Mutating a nanobody against a Bacteroidota DUF86 protein

The target is a DUF86 domain-containing protein from Bacteroidota: MADDIKKFLQDILTCVVSIDIHLQNKRDYNLYTSNITIQRTVERELEIIGEAMNRVLLLKPDIEISFARIIVDLRNKVIHAYDAVNNDSIWKIIIKDIPILKAEVEALLKK

The starting nanobody, numbered sequentially along its chain, is: DVQLVESGGGLVQPGGSLRLSCAASESISSWLVLAWYRQGPGEQRELVAVILIDGKTLYADSVKGRFTISRDNAKNMVYLLMSNLRPEDTAVYYCNRHNETPWGQGTQVTVSS

Backbone model:
């Protein structure tokens, strides 16, 4: 694996772990929606994930990561203030997509 | 199956220090994530410190500046140095690879005035 791709995959894993730390390893929607600091942190981590994924896709467009384009598009939506990203959409990504991304990134880094 | 055995807990006064240890039954040098969790009475397990394979560390805000995670790949050990302990740090502490089963028995830390 090229060193640049490995670095970006490691950055993604770091962000996934950071999301879990800030959510206190809890699947608690009320905690997330009632705490603006947690919301800002999660949004920033998703932005970094999207940027790192975009760089991976530029280097290896056929990489085996589910929904890679969707994650990049989320980053674009988080950057644009005009399209408000609601907590329900972010929460679905945290609960459904992030665990899949974690597993796929870990499998690639073990190769 | 990989076993993780936590130790080093005990009763300590506020402001005190403890060093927790976690022994793995196999080499940890290729493990991407190693972490310490804690679980207080009636609470869910909270992720408190992480060390990644590249040496980067992450801490929960509640412990940042007081706790230090480290790993010794040669000894297959993970450590948590806890300083300036507070009553709210009272919990069973676990090490893990990041929410992977099985979990160890944990080690009890009690901070009591």
């Amino acid at each position: 694996m090229a060193d640049d791709i490995k670095k970006f995959l490691q950055d993604i894993l770091t962000c996934v772990v950071s999301i879990d730390i800030h959510l206190q390893n809890k699947r608690d929607y009320n905690l997330y929606t009632s705490n603006i600091t947690i919301q800002r942190t999660v949004e920033r981590e998703l932005e970094i994930i999207g940027e790192a994924m975009n760089r991976v896709l530029l280097l290896k467009p056929d990489i085996e990561i589910s929904f890679a384009r969707i994650i990049v598009d989320l980053r674009n939506k988080v950057i644009h203030a005009y399209d408000a990203v609601n907590n329900d959409s972010i929460w679905k990504i945290i609960i459904k997509d992030i665990p899949i991304l974690k597993a796929e990134v870990e499998a690639l880094l073990k190769k | 199956d990989v076993q993780l055995v936590e130790s080093g807990g005990g009763l300590v006064q506020p402001g005190g220090s403890l060093r927790l240890s976690c022994a793995a039954s196999e080499s940890i040098s290729s493990w991407l994530v190693l972490a310490w969790y804690r679980q207080g009475p009636g609470e869910q397990r909270e992720l408190v410190a992480v060390i990644l394979i590249d040496g980067k560390t992450l801490y929960a805000d509640s412990v940042k500046g007081r706790f230090t995670i480290s790993r010794d790949n040669a000894k297959n050990m993970v450590y948590l140095l806890m300083s300036n302990l507070r009553p709210e740090d009272t919990a069973v502490y676990y090490c893990n690879r990041h929410n992977e089963t099985p979990w160890g028995q944990g080690t009890q830390v009690t901070v009591s005035s």

All the structures and binding effects here come from computation, with none measured in an experiment.

The first variant carries Asn99Lys in the nanobody's CDR3, and predicted affinity decreases sharply. Asn99 hydrogen-bonds to Asn25, in a loop of the target, while the lysine variant has no reliable bound model. Lysine is longer, charged and unable to accept a hydrogen bond, so it probably cannot stand in for the short amide. The starting sequence remains the working design.

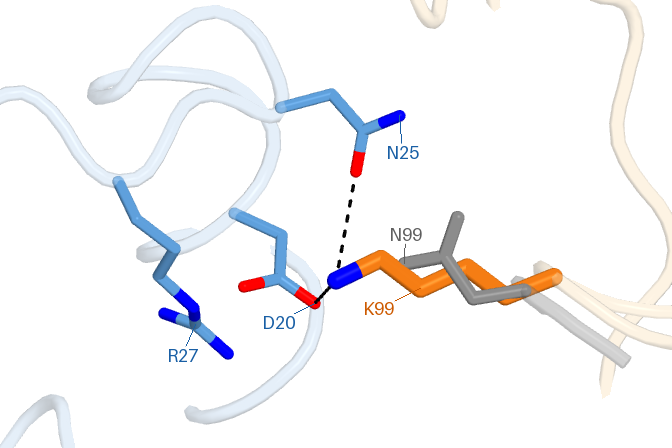
Asn99Lys near target Asp20, Asn25 and Arg27, with the old side chain in gray, the new one in orange and target residues in blue. Throughout, dashed lines are the polar contacts of just the one model drawn; only those that persist from model to model count as bonds in the text.

Asp54Asn, in CDR2, leaves predicted affinity about where it was. The aspartate has no consistent contact with the target, and the asparagine only grazes target Gln10. Elsewhere, binder His98 stops packing against target Val17. Removing a charge at the edge of the interface seems to matter little, and the mutation is not kept.

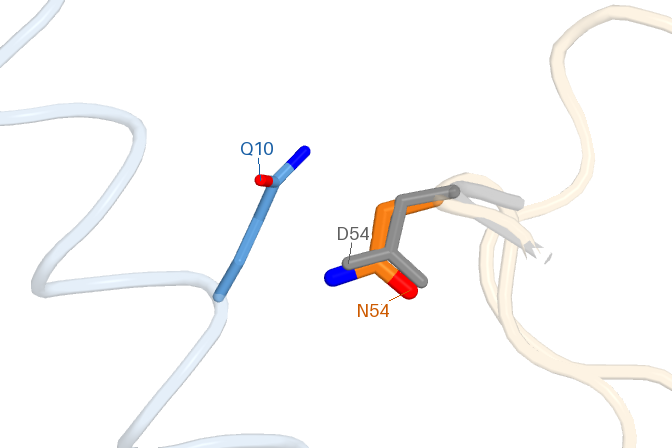
Asp54Asn beside target Gln10.

With Asp54Gly and His98Tyr together, predicted affinity decreases. Asp54 has no stable contact to lose, but His98 in CDR3 rests against target Val17 and Lys102 and hydrogen-bonds to Asp20. The variant cannot be placed on the target with confidence. A larger tyrosine may fail to reproduce that hydrogen bond, although glycine could also loosen CDR2, and this pair cannot separate the two effects.

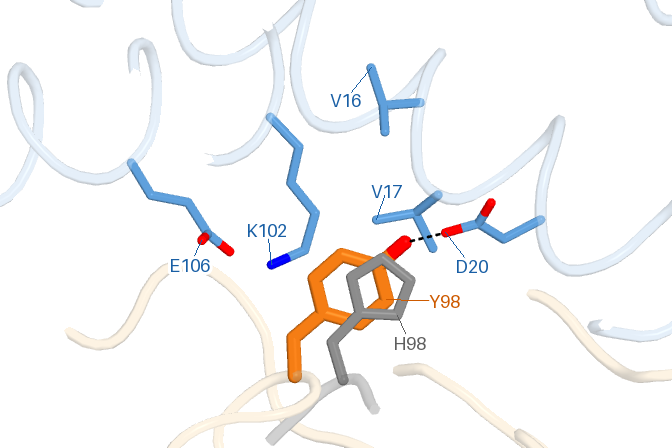
His98Tyr among target Val16, Val17, Asp20, Lys102 and Glu106.

Ser30Gly in CDR1 makes no appreciable difference to predicted affinity. Neither serine nor glycine holds a contact with the target, which fits a position outside the binding surface. The working design keeps its serine.

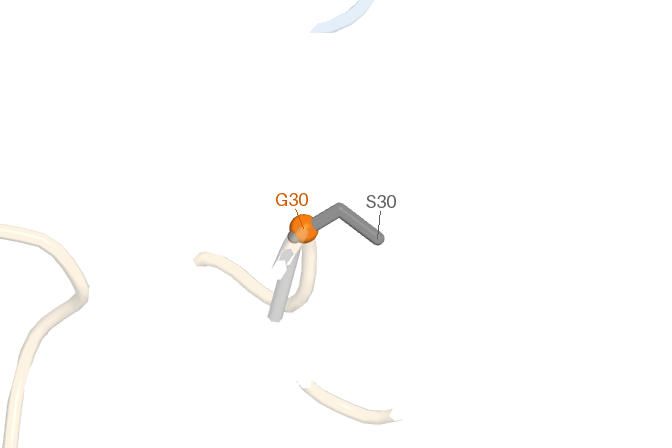
Ser30Gly, with no target residue close enough to be drawn.

Leu52Phe changes CDR2, and predicted affinity increases. The leucine packs only against target Thr14, whereas phenylalanine also reaches Leu13 and Val17. These residues lie together on one face of a helix, and a broad nonpolar ring plausibly covers them better than a branched aliphatic side chain. Binder Leu58 also gains a contact with target Ile21. This variant becomes the working design.

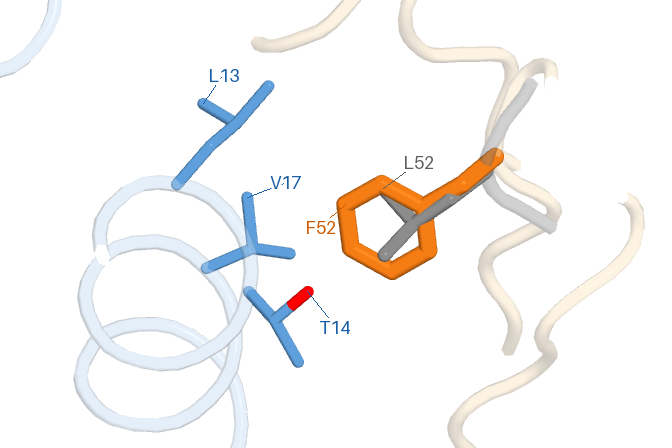
Leu52Phe against target Leu13, Thr14 and Val17.

Next comes Val50Thr, also in CDR2, which brings a large decrease in predicted affinity. In the working design, Val50 sits against target Val17 and Ile21; with threonine, no dependable complex emerges. The two side chains have nearly the same shape, but threonine swaps a methyl for a hydroxyl. The likely cost is burying a polar group against hydrocarbon that offers it no hydrogen-bond partner.

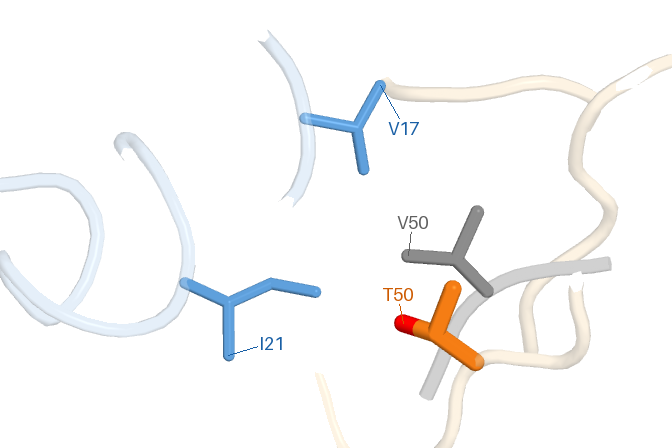
Val50Thr next to target Val17 and Ile21.

When Val50Arg is combined with Asn99His, predicted affinity decreases steeply. The mutations replace both the valine lying on target Val17 and Ile21 and the asparagine bonded to target Asn25, and the resulting binding mode is uncertain. Arginine brings bulk and charge to a nonpolar spot, while histidine changes the hydrogen-bond geometry. Either could be responsible, so neither can be judged alone.

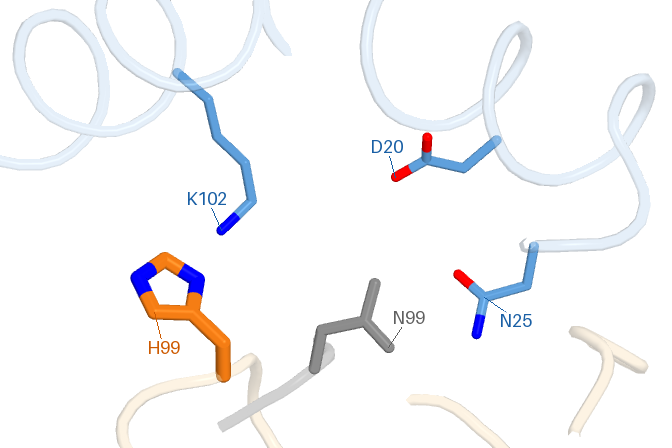
Asn99His near target Asp20, Asn25 and Lys102, with the variant laid onto the earlier design's pose.

For Leu32Trp in CDR1, the result is a large decrease in predicted affinity. Leu32 nestles among target Leu13, Glu106, Leu109 and Lys110, where it can meet both leucines and the hydrocarbon stems of the charged residues. The tryptophan variant has no trustworthy pose. Leucine probably fills this space well already, leaving too little room for a rigid double ring.

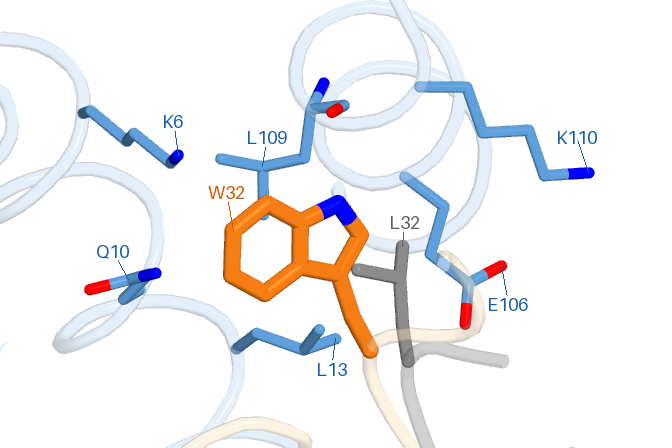
Leu32Trp surrounded by target Lys6, Gln10, Leu13, Glu106, Leu109 and Lys110.

At the neighboring CDR1 position, Val33Ile increases predicted affinity. Both residues pack against target Leu13, and elsewhere binder Leu47 loses its contact with target Asp20, so the contacts do not really explain the gain. One possibility is that the extra carbon fills the space more snugly while preserving valine's branched, nonpolar character. Ile33 joins Phe52 in the working design.

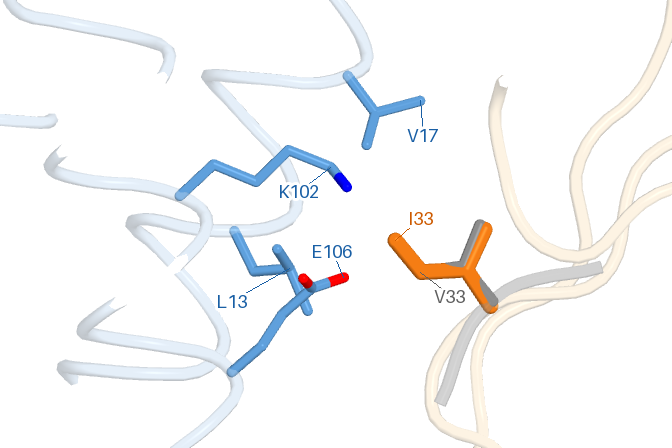
Val33Ile near target Leu13, Val17, Lys102 and Glu106.

Phe52Tyr adds a hydroxyl to the CDR2 ring, and predicted affinity decreases greatly. Phenylalanine covers target Leu13, Thr14 and Val17, but the tyrosine variant finds no convincing placement. Since this is the only mutation, an aromatic ring evidently is not sufficient here. The hydroxyl may crowd the helix or be buried without a partner.

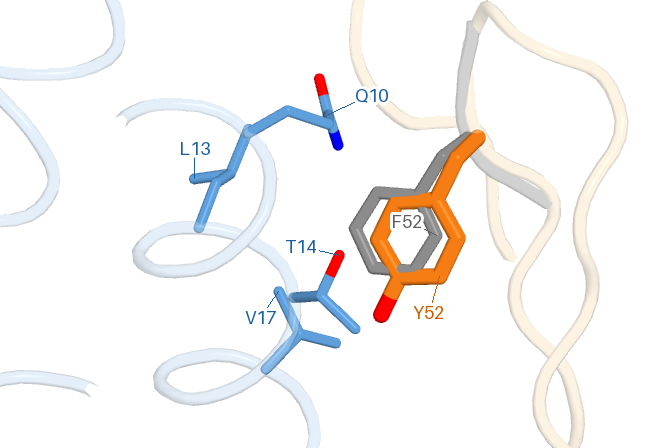
Phe52Tyr by target Gln10, Leu13, Thr14 and Val17, with the variant superimposed on the earlier design's pose.

Pairing Phe52Trp with Ile53Met in CDR2 produces a steep decrease in predicted affinity. Before the change, Phe52 lies across target Leu13, Thr14 and Val17, and Ile53 only brushes Gln10. Afterwards the model is too uncertain to assign contacts. An oversized ring at 52 would fit the tyrosine result, but methionine may contribute by altering the loop.

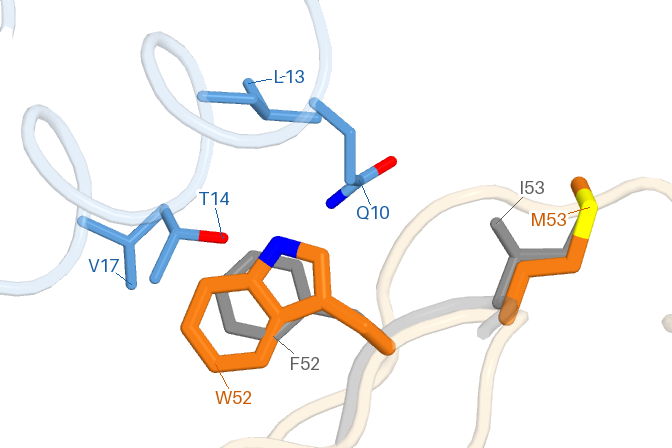
Phe52Trp and Ile53Met near target Gln10, Leu13, Thr14 and Val17, with the variant placed on the earlier design's pose.

The CDR1 pair Leu32Gly and Ile33Pro decreases predicted affinity by a wide margin. Both original residues touch target Leu13, and Leu32 also meets Glu106, Leu109 and Lys110. No reliable complex is obtained for the variant. Glycine removes a side chain entirely, while proline restricts the backbone and removes its amide hydrogen, so lost packing and a distorted loop are both plausible causes.

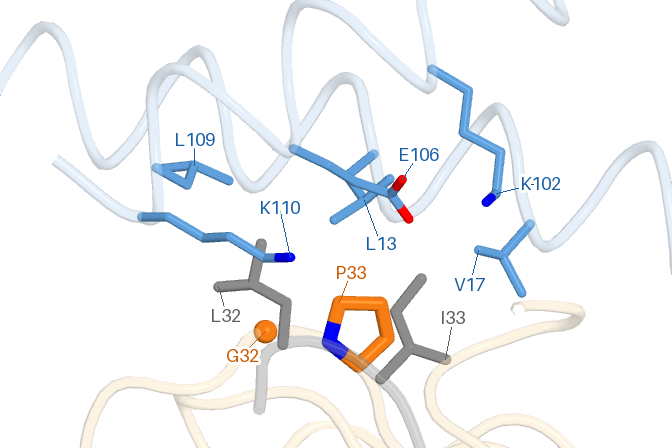
Leu32Gly and Ile33Pro near target Leu13, Val17, Lys102, Glu106, Leu109 and Lys110.

With Ile33Tyr and Phe52Lys, predicted affinity shows a large decrease. Ile33 and Phe52 share target Leu13, with the phenylalanine extending over Thr14 and Val17, and their replacements leave the binding mode unresolved. A bulky phenol and a charged amine both look ill suited to this mostly nonpolar patch, though their separate effects are unknown.

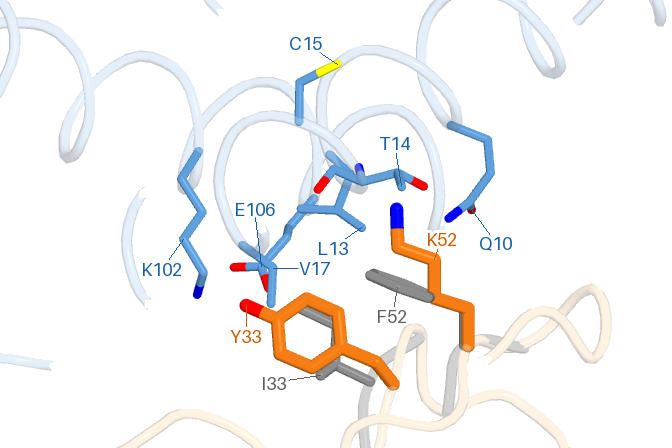
Ile33Tyr and Phe52Lys near target Gln10, Leu13, Thr14, Cys15, Val17, Lys102 and Glu106, with the variant overlaid on the earlier design's pose.

Asp54Asn returns alongside Tyr59Trp, both in CDR2, and predicted affinity increases. Position 54 just skims target Gln10 before and after, and position 59 likewise stays at the fringe of Ile21. Elsewhere, binder Arg97 is no longer close to target Lys110, which may ease repulsion between their positive charges. The direct contacts explain little. Asp54Asn alone was neutral, hinting at a role for the tryptophan, but that was in a different background and Tyr59Trp is not tested alone. Both mutations enter the working design.

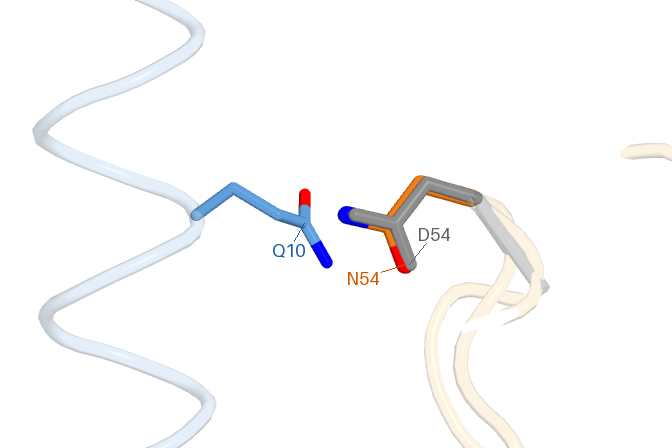
Asp54Asn shown with target Gln10.

Ile33Val and Phe52Leu together restore the starting residues at those positions, and predicted affinity decreases markedly. Valine still touches target Leu13, as isoleucine does. Leucine keeps Thr14 but gives up the ring's contacts with Leu13 and Val17. The loss agrees with the earlier gains from each forward mutation and suggests that Asn54 and Trp59 cannot compensate for thinner packing on this helix.

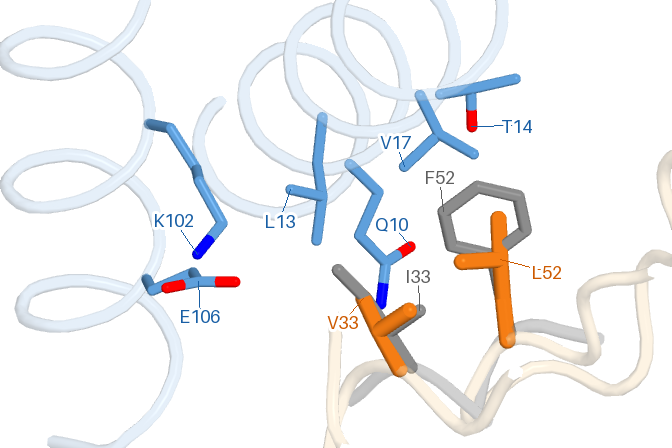
Phe52Leu and Ile33Val among target Gln10, Leu13, Thr14, Val17, Lys102 and Glu106.

Combining Phe52Leu with Asn54Gly leads to a large decrease in predicted affinity. Position 52 again retreats to target Thr14 alone, and glycine loses the asparagine's faint touch on Gln10. Binder Ile33 picks up target Val17 and binder Leu47 regains target Asp20, but these additions apparently do not make up the difference. Losing the ring is the likelier cause, although an effect of glycine cannot be excluded.

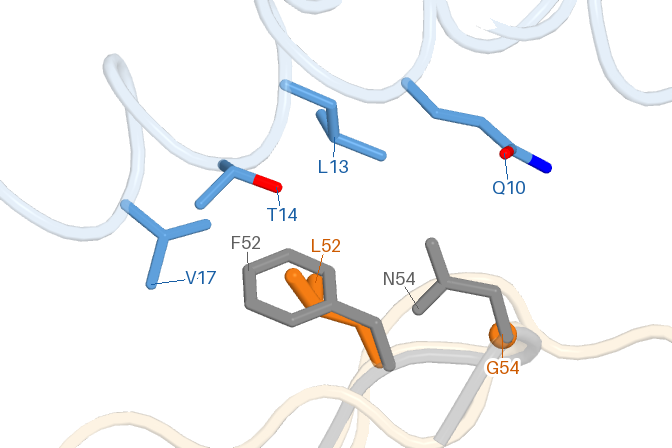
Phe52Leu and Asn54Gly near target Gln10, Leu13, Thr14 and Val17.

The best design overall carries Val33Ile, Leu52Phe, Asp54Asn and Tyr59Trp. Its predicted affinity is far higher than that of the starting nanobody, and its interface is modelled with confidence.

Its sequence is: DVQLVESGGGLVQPGGSLRLSCAASESISSWLILAWYRQGPGEQRELVAVIFINGKTLWADSVKGRFTISRDNAKNMVYLLMSNLRPEDTAVYYCNRHNETPWGQGTQVTVSS

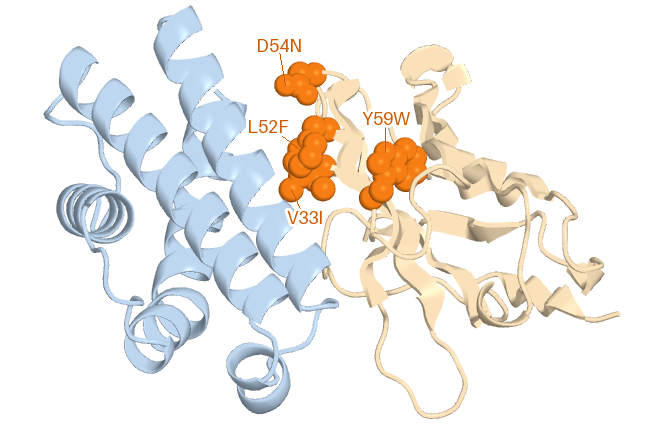
The whole final complex, with the target in pale blue, the binder in pale orange and the side chains that differ from the start as orange spheres.

For this target, the predictions favor close-fitting nonpolar side chains along the helix face formed by Leu13, Thr14, Val17 and Ile21. On the binder, that means phenylalanine at 52, isoleucine at 33 and valine at 50, with Leu47, Lys56 and Leu58 adding packing that was never tested by mutation. Leucine at 32 bridges target Leu13 and the helix carrying Glu106, Leu109 and Lys110.

Around that core, the predictions favor retaining the polar contacts. Binder His98 hydrogen-bonds to target Asp20 and Lys102, while binder Asn99 and the backbone of framework Arg45 bond to target Asn25. Asn54 and Trp59 are favored as a pair, for reasons that remain unclear, and position 30 tolerates glycine.

The clearest things to avoid, by these predictions, are a hydroxyl at 50 or on the ring at 52, tryptophan at 32 and lysine at 99. Charged residues, glycine or proline in the nonpolar core also fare badly, though they appear there only in paired mutations. Added size seems to help only where the side chain stays nonpolar and has room to fit.